Binder substitutions against an Enterobacteriaceae phage protein

The target is a phage protein from Enterobacteriaceae, possibly a single domain of it.

Target sequence: MIRTLVIDFAKAPQEPSYHFNADILGGRLLRVAFKDALASPWIATDAQLPGDYDLVLVCDGYGVETANYIDGEFHCTSETYPAKQITHWMLVPELPEGC

Starting minibinder: SRWVPVALDDPRAALFTSRDARGDTVITLDDLEMSDRDGRITGRGSRRDPDGRLVRFAFSVPASVDVLMESVADRARVTIPPTDDLTARVAELR

Folding the sequences together gives this model.
């Protein structure tokens, strides 16, 4: 059976290192993510802005739109909005191969 | 927005890779995910290039290679002993 754990190493004196041959809690280590992979991928705009020319999804209160972030603005399909009007964004996920 | 194989000395791969004093290949990425499945260790993540564009990178080695994974200075670092079976790919969104 496979389970996902999220572990906070904030109290560790050093950041940990890993090898896939390690035994973890009697289990085989299958995957490591260097982030909280269970957390929402949505980023509050007031916490962090996208990079210029990033392709992102934005939340507009009714749904999700695709946008390019250029010069402090989200260029959405419907309209261009200043960053202060968009509360959350996330990078567009990687497309599968062949898409 | 597609994955394209690259040699490790390609400038797009060299953004992510270096060698340490022991001759190991060192790969540094943001948001790195690594898996051990089907006889191979694969990893993928991203970085910004000097022009500010987001570049995504993936690599693969046989699962028999003793890969060290660690977090250093807010980035993921992967250390890979010398092997002739390290492959890489790059992708970017438009």

All structures here are predicted, and every outcome is computed from them rather than measured.

The starting design is our first template, the best design so far. What happens if we change its methionine 34 to leucine and methionine 69 to valine? Met34 pairs backbones with target Val32 and Met69 with target Tyr18, and both touch target Phe20.

Prediction: The mutant ranks far worse. The binder docks differently, with Leu34 now pairing with target Tyr18 and Val69 with target Val32. The long methionines may help fix the original orientation.

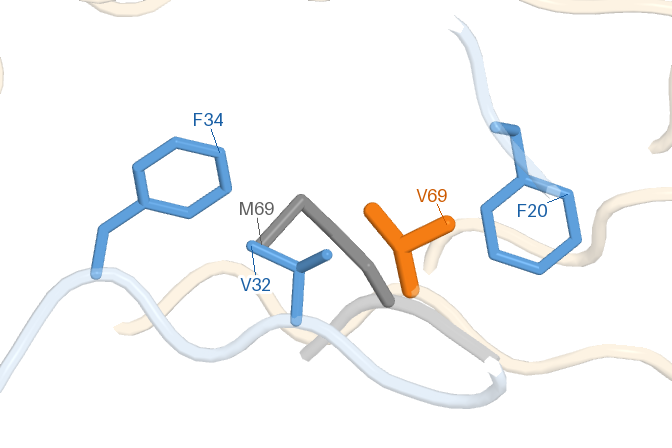
Methionine 69 to valine near target Phe20, Val32 and Phe34, with the old side chain gray, the new one orange and target residues blue. In every panel, a dashed line is a polar contact in that particular model; the description keeps to bonds found in a majority of the models.

What about aspartate 31 to tyrosine with alanine 76 to glycine? Asp31 rests against target Lys35, and Ala76 against target Phe34.

Prediction: The ranking is essentially unchanged, so the template stays. Tyr31 hydrogen-bonds to target Arg31 and lies against target Ala33, while Gly76 only grazes Phe34. Gains and losses may cancel.

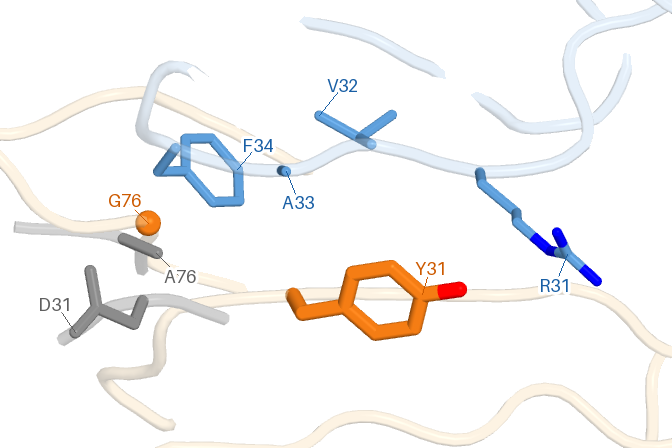
Aspartate 31 to tyrosine and alanine 76 to glycine, with target Arg31, Val32, Ala33 and Phe34.

Suppose we change methionine 34 to arginine, arginine 48 to tyrosine and valine 67 to phenylalanine? Met34 touches target Phe20, Arg48 forms a salt bridge with target Asp54, and Val67 skims target Tyr18 and His19.

Prediction: A much weaker binder is expected, with no reliable placement on the target. Putting a charge beside Phe20 and removing the partner of Asp54 could both contribute.

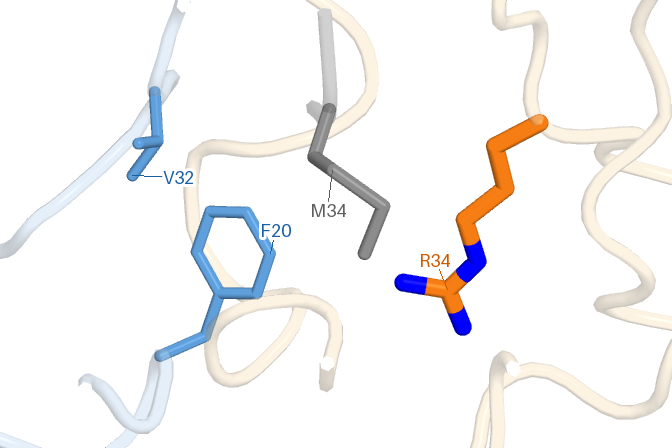
Methionine 34 to arginine, overlaid on the template's pose beside target Phe20 and Val32.

How does the binder respond to serine 35 to alanine and serine 71 to alanine? Ser35 lightly brushes target Phe20, Leu30 and Arg31, while Ser71 sits against target Glu15 and Phe34.

Prediction: The modelled interface improves, and this mutant becomes the template. Ala71 keeps the same neighbours, Ala35 settles against target Arg31, and binder Glu33 reaches target Lys35. Neither serine made a hydrogen bond to the target, so methyl groups may suit these spots better than hydroxyls.

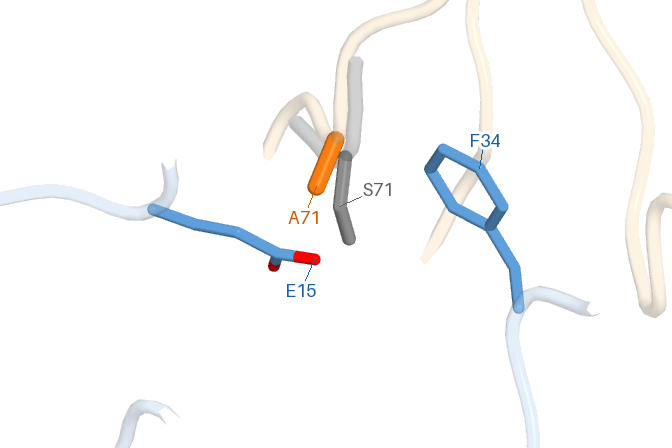
Serine 71 to alanine beside target Glu15 and Phe34.

What follows from leucine 68 to valine and glutamate 70 to methionine? These strand residues contact target His19 and Ser17, respectively.

Prediction: The modelled interface deteriorates sharply. The binder adopts another pose, with both new side chains against target Arg31. A more hydrophobic strand face may favor this other location.

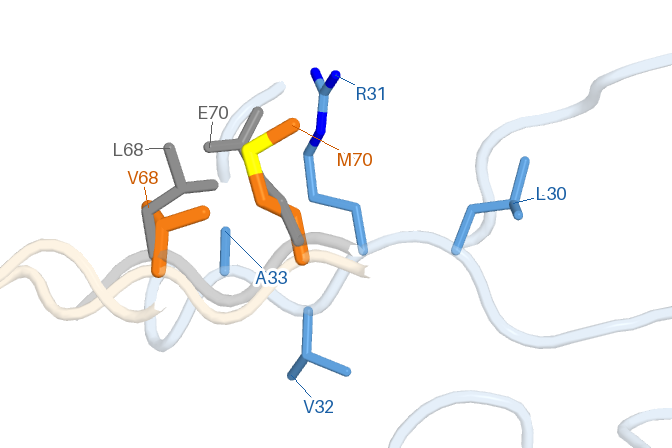
Leucine 68 to valine and glutamate 70 to methionine, with target Leu30, Arg31, Val32 and Ala33.

What if we change aspartate 31 to leucine and arginine 48 to histidine? In this template Asp31 only skims target Lys35, while Arg48 pairs with target Asp54.

Prediction: The substitutions are expected to reduce affinity greatly. Leu31 scarcely meets target Phe34, and His48 only brushes target Gly51 and Asp54. Histidine is shorter and mostly neutral, so the lost salt bridge is a likely cause.

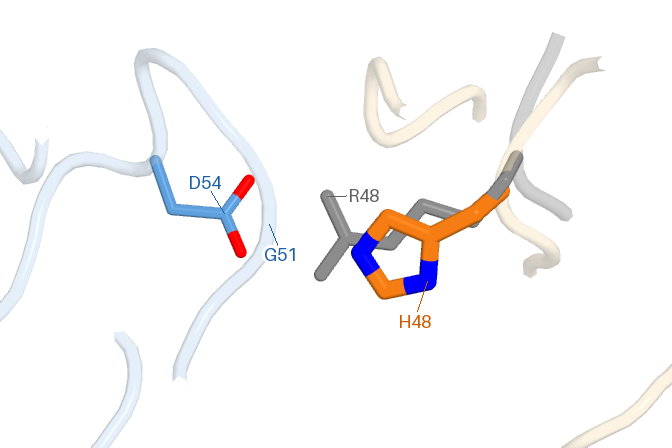
Arginine 48 to histidine near target Gly51 and Asp54.

Consider leucine 32 to methionine, methionine 34 to lysine and methionine 69 to arginine. Leu32 contacts target Phe34, Met34 contacts target Phe20, and Met69 touches both, plus target Tyr18, His19 and Val32. How does this mutant fare?

Prediction: It ranks far worse and yields no dependable pose. Burying positive charges against this largely hydrophobic patch is probably costly.

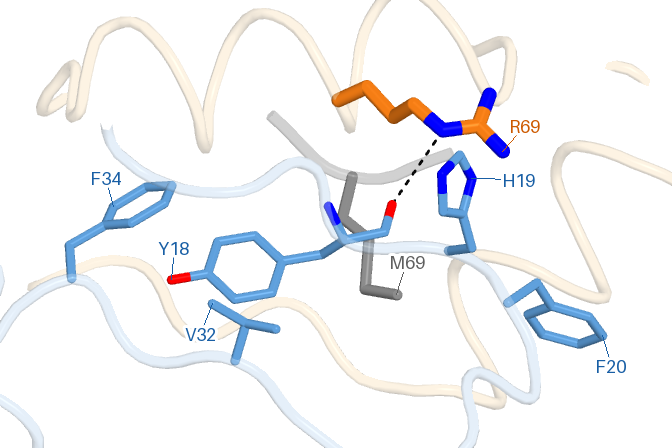
Methionine 69 to arginine among target Tyr18, His19, Phe20, Val32 and Phe34.

What do leucine 32 to histidine and leucine 93 to asparagine do? Leu32 meets target Phe34 through both backbone bonding and packing, and Leu93 lies against target Asp54 and Leu55.

Prediction: A weaker binder is expected. His32 moves to target Phe20 and bonds to its backbone, Asn93 makes no lasting contact, and binder Glu33 loses target Ala33 and Lys35. Leucine may be needed to hold this loop at Phe34.

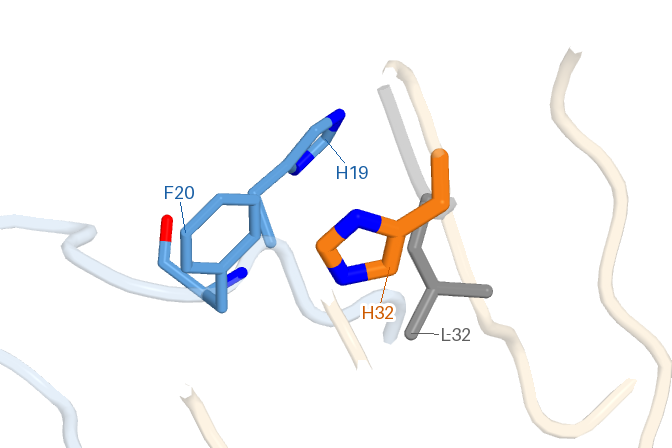
Leucine 32 to histidine with target His19 and Phe20.

What comes of arginine 2 to methionine, aspartate 66 to asparagine and glutamate 70 to tryptophan? Arg2 grazes target Leu95, Asp66 hydrogen-bonds to target His19, and Glu70 contacts target Ser17.

Prediction: The modelled interface deteriorates greatly. In a changed pose, Asn66 meets target Lys35, Trp70 meets target Arg31, and Met2 has no steady partner. The acidic residues may help keep this edge away from those positive side chains, or simply suit His19 and Ser17 better; the contacts do not settle the cause.

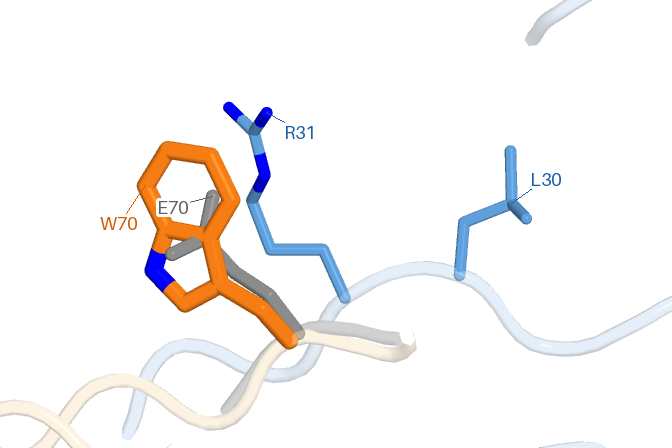
Glutamate 70 to tryptophan with target Leu30 and Arg31.

How about alanine 35 to tyrosine with arginine 48 to tyrosine? Ala35 sits against target Arg31, and Arg48 pairs with target Asp54.

Prediction: Affinity is expected to fall steeply, and the binder cannot be placed with confidence. A large ring may crowd position 35, while Tyr48 cannot supply a salt bridge.

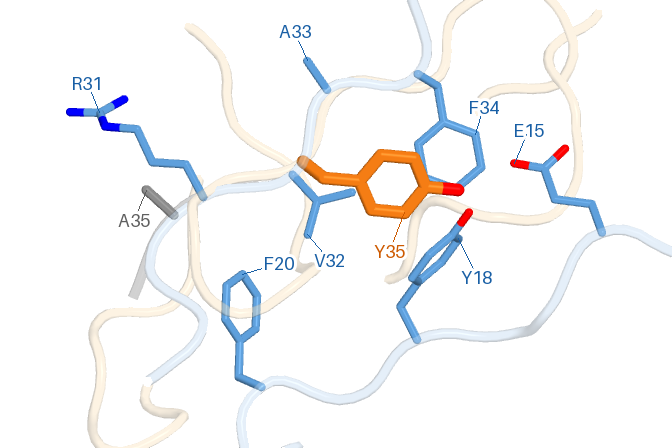
Alanine 35 to tyrosine, overlaid on the template's pose with target Glu15, Tyr18, Phe20 and Arg31 through Phe34.

What is the effect of tryptophan 3 to threonine and leucine 54 to isoleucine? Trp3 lies against target Glu94, and Leu54 against target Leu91.

Prediction: The mutant ranks worse. Neither new residue keeps a steady contact, and binder Arg48 loses its salt bridge. New backbone bonds to target Pro16, Phe20 and Asn21 apparently do not offset the lost packing near the target's C-terminus.

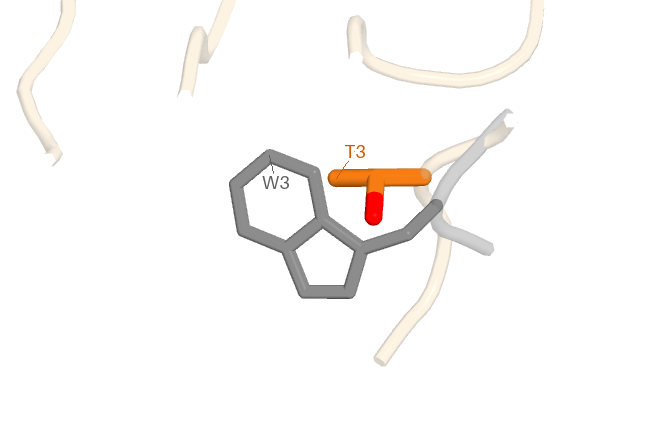
Tryptophan 3 to threonine, with no target residue close enough to draw.

What happens with aspartate 66 to asparagine, glutamate 70 to isoleucine and alanine 76 to tryptophan? The original residues contact target His19, Ser17 and Phe34, respectively.

Prediction: This is expected to be a far weaker binder. Trp76 still contacts Phe34, but Asn66 loses the hydrogen bond, Ile70 leaves Ser17, and binder Leu68 leaves His19. That edge seems to loosen, perhaps through losing its acidic groups or accommodating the bulky ring.

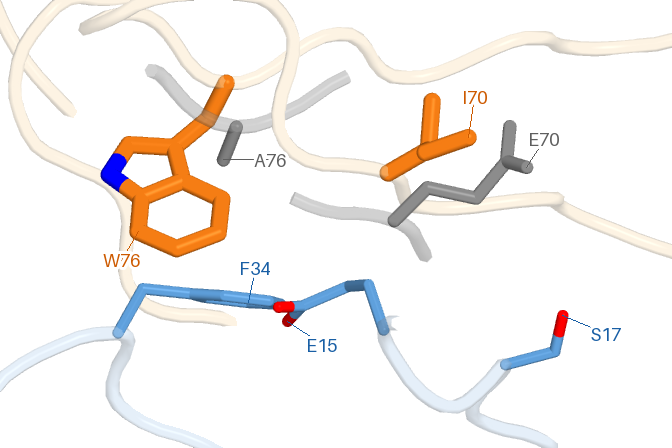
Alanine 76 to tryptophan and glutamate 70 to isoleucine, with target Glu15, Ser17 and Phe34.

Suppose we combine leucine 15 to proline, arginine 44 to lysine and leucine 93 to asparagine? Leu15 has no regular target contact, Arg44 forms a salt bridge with target Glu94, and Leu93 touches target Asp54 and Leu55.

Prediction: The combination is expected to enhance affinity and becomes the template. Lys44 keeps the salt bridge and adds packing against Glu94, Asn93 hydrogen-bonds to the Leu55 backbone, and Pro15 stays off the interface. The added contacts may explain the gain, but Asn93 also appeared in a mutant that ranked worse, and no substitution is isolated.

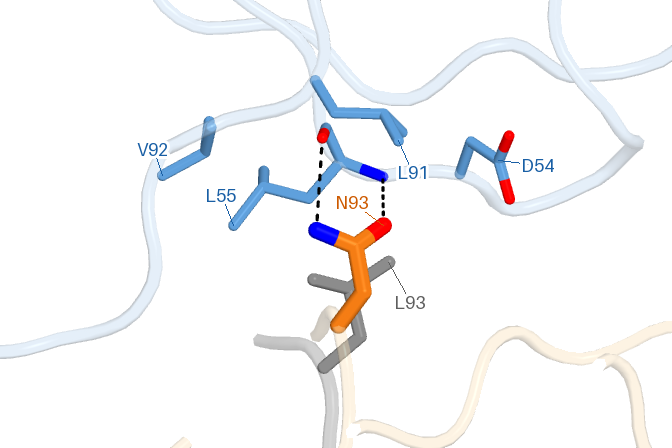
Leucine 93 to asparagine near target Asp54, Leu55, Leu91 and Val92.

What about glutamate 33 to phenylalanine and arginine 48 to isoleucine? Glu33 touches target Ala33 and forms a salt bridge with target Lys35, as Arg48 does with target Asp54.

Prediction: The ranking is much worse. Phe33 lies against target Arg31 and Ala33, Ile48 loses contact, and binder Arg2 and Trp3 lose their bonds to the target's tail. Hydrophobic packing seems a poor replacement for the charge pairs.

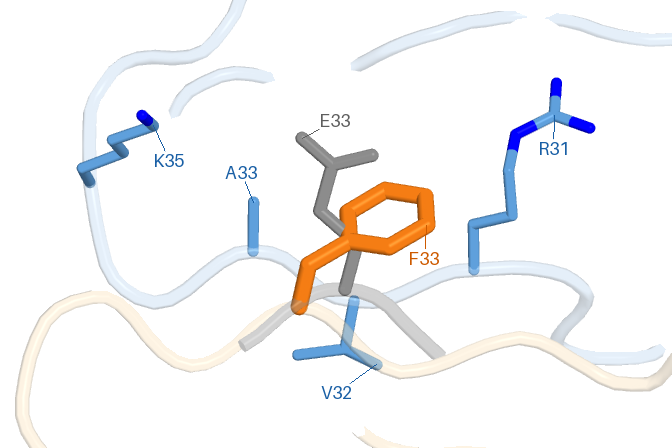
Glutamate 33 to phenylalanine with target Arg31, Val32, Ala33 and Lys35.

What results from aspartate 36 to glutamate, aspartate 66 to proline and alanine 71 to threonine? Asp36 forms a salt bridge with target Arg28, pairs backbones with target Leu30 and touches target Phe20. Asp66 bonds to target His19, and Ala71 contacts target Glu15 and Phe34.

Prediction: The modelled interface deteriorates. The binder repositions, with Thr71 pairing with Leu30, Pro66 against target Lys35 and Glu36 near Glu15. That meeting of negative charges, replacing a salt bridge, probably hurts.

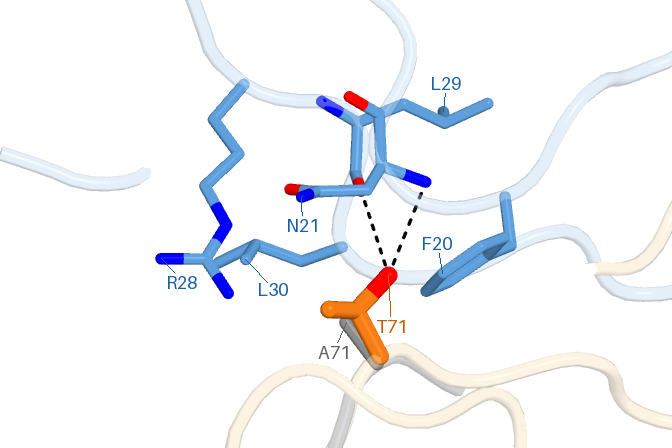
Alanine 71 to threonine with target Phe20, Asn21, Arg28, Leu29 and Leu30.

How do leucine 68 to methionine, glutamate 70 to histidine and asparagine 93 to glutamine compare? The original residues contact target His19, Ser17 and Leu55, respectively.

Prediction: The mutant is expected to bind more weakly. Each new residue keeps its partner, though binder Met69 loses touch with His19. The contacts do little to explain the decline.

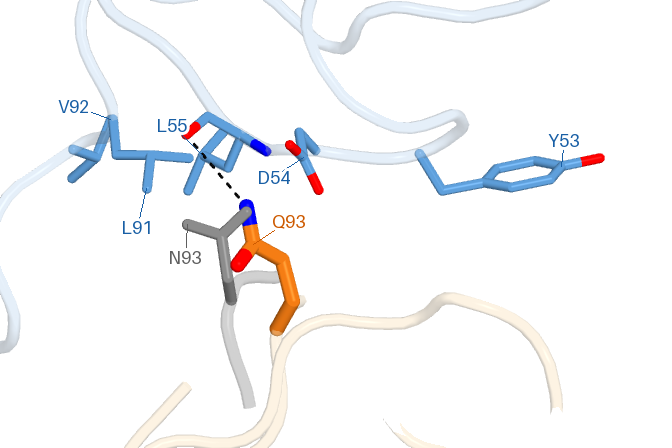
Asparagine 93 to glutamine with target Tyr53, Asp54, Leu55, Leu91 and Val92.

What if we change aspartate 36 to leucine and lysine 44 to leucine? These residues form salt bridges with target Arg28 and Glu94, respectively.

Prediction: The mutant ranks far worse, and its position on the target is uncertain. Leucine can pair with neither charge, which likely removes anchoring on separate parts of the target.

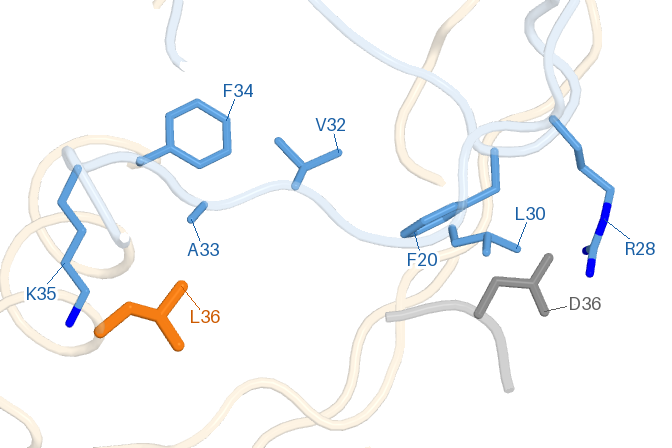
Aspartate 36 to leucine, overlaid on the template's pose with target Phe20, Arg28, Leu30 and Val32 through Lys35.

The best design overall carries serine 35 to alanine, serine 71 to alanine, leucine 15 to proline, arginine 44 to lysine and leucine 93 to asparagine. It ranks far better than the start, with a confidently predicted interface.

Final sequence: SRWVPVALDDPRAAPFTSRDARGDTVITLDDLEMADRDGRITGKGSRRDPDGRLVRFAFSVPASVDVLMEAVADRARVTIPPTDDLTARVAENR

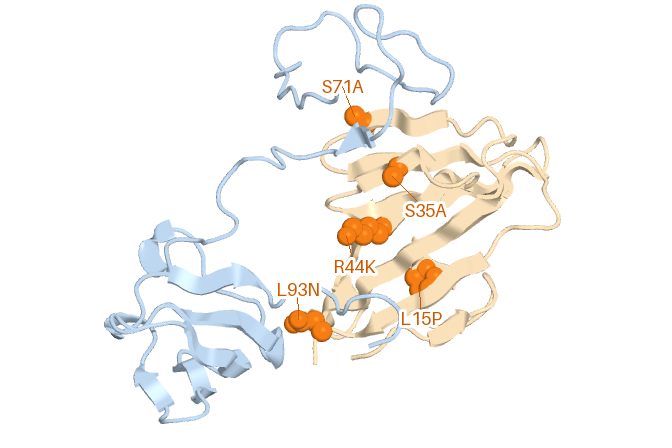
The whole final complex, with the target pale blue, the binder pale orange and side chains that differ from the start as orange spheres.

Since substitutions always came in groups, advice on single positions is inferred. The predictions favor uncharged, hydrophobic Leu32, Met34 and Met69 on the binder, covering target Phe20 and Phe34 while pairing backbones with the target. Small alanines suit nearby binder positions 35 and 71.

Around this core, they favor complementary charges: binder Glu33 with target Lys35, Asp36 with target Arg28, Lys44 with target Glu94, and Arg48 with target Asp54. Binder Asp66, Leu68 and Glu70 are best kept along target Ser17 and His19. Binder Trp3 and Leu54 supply packing at target Glu94 and Leu91, and an amide at binder position 93 can bond to the target's Leu55 backbone.

The modelled results argue against charges in the hydrophobic core, neutral replacements for the salt-bridging residues, a bulky ring at binder position 35 and hydrophobic replacements for binder Glu70.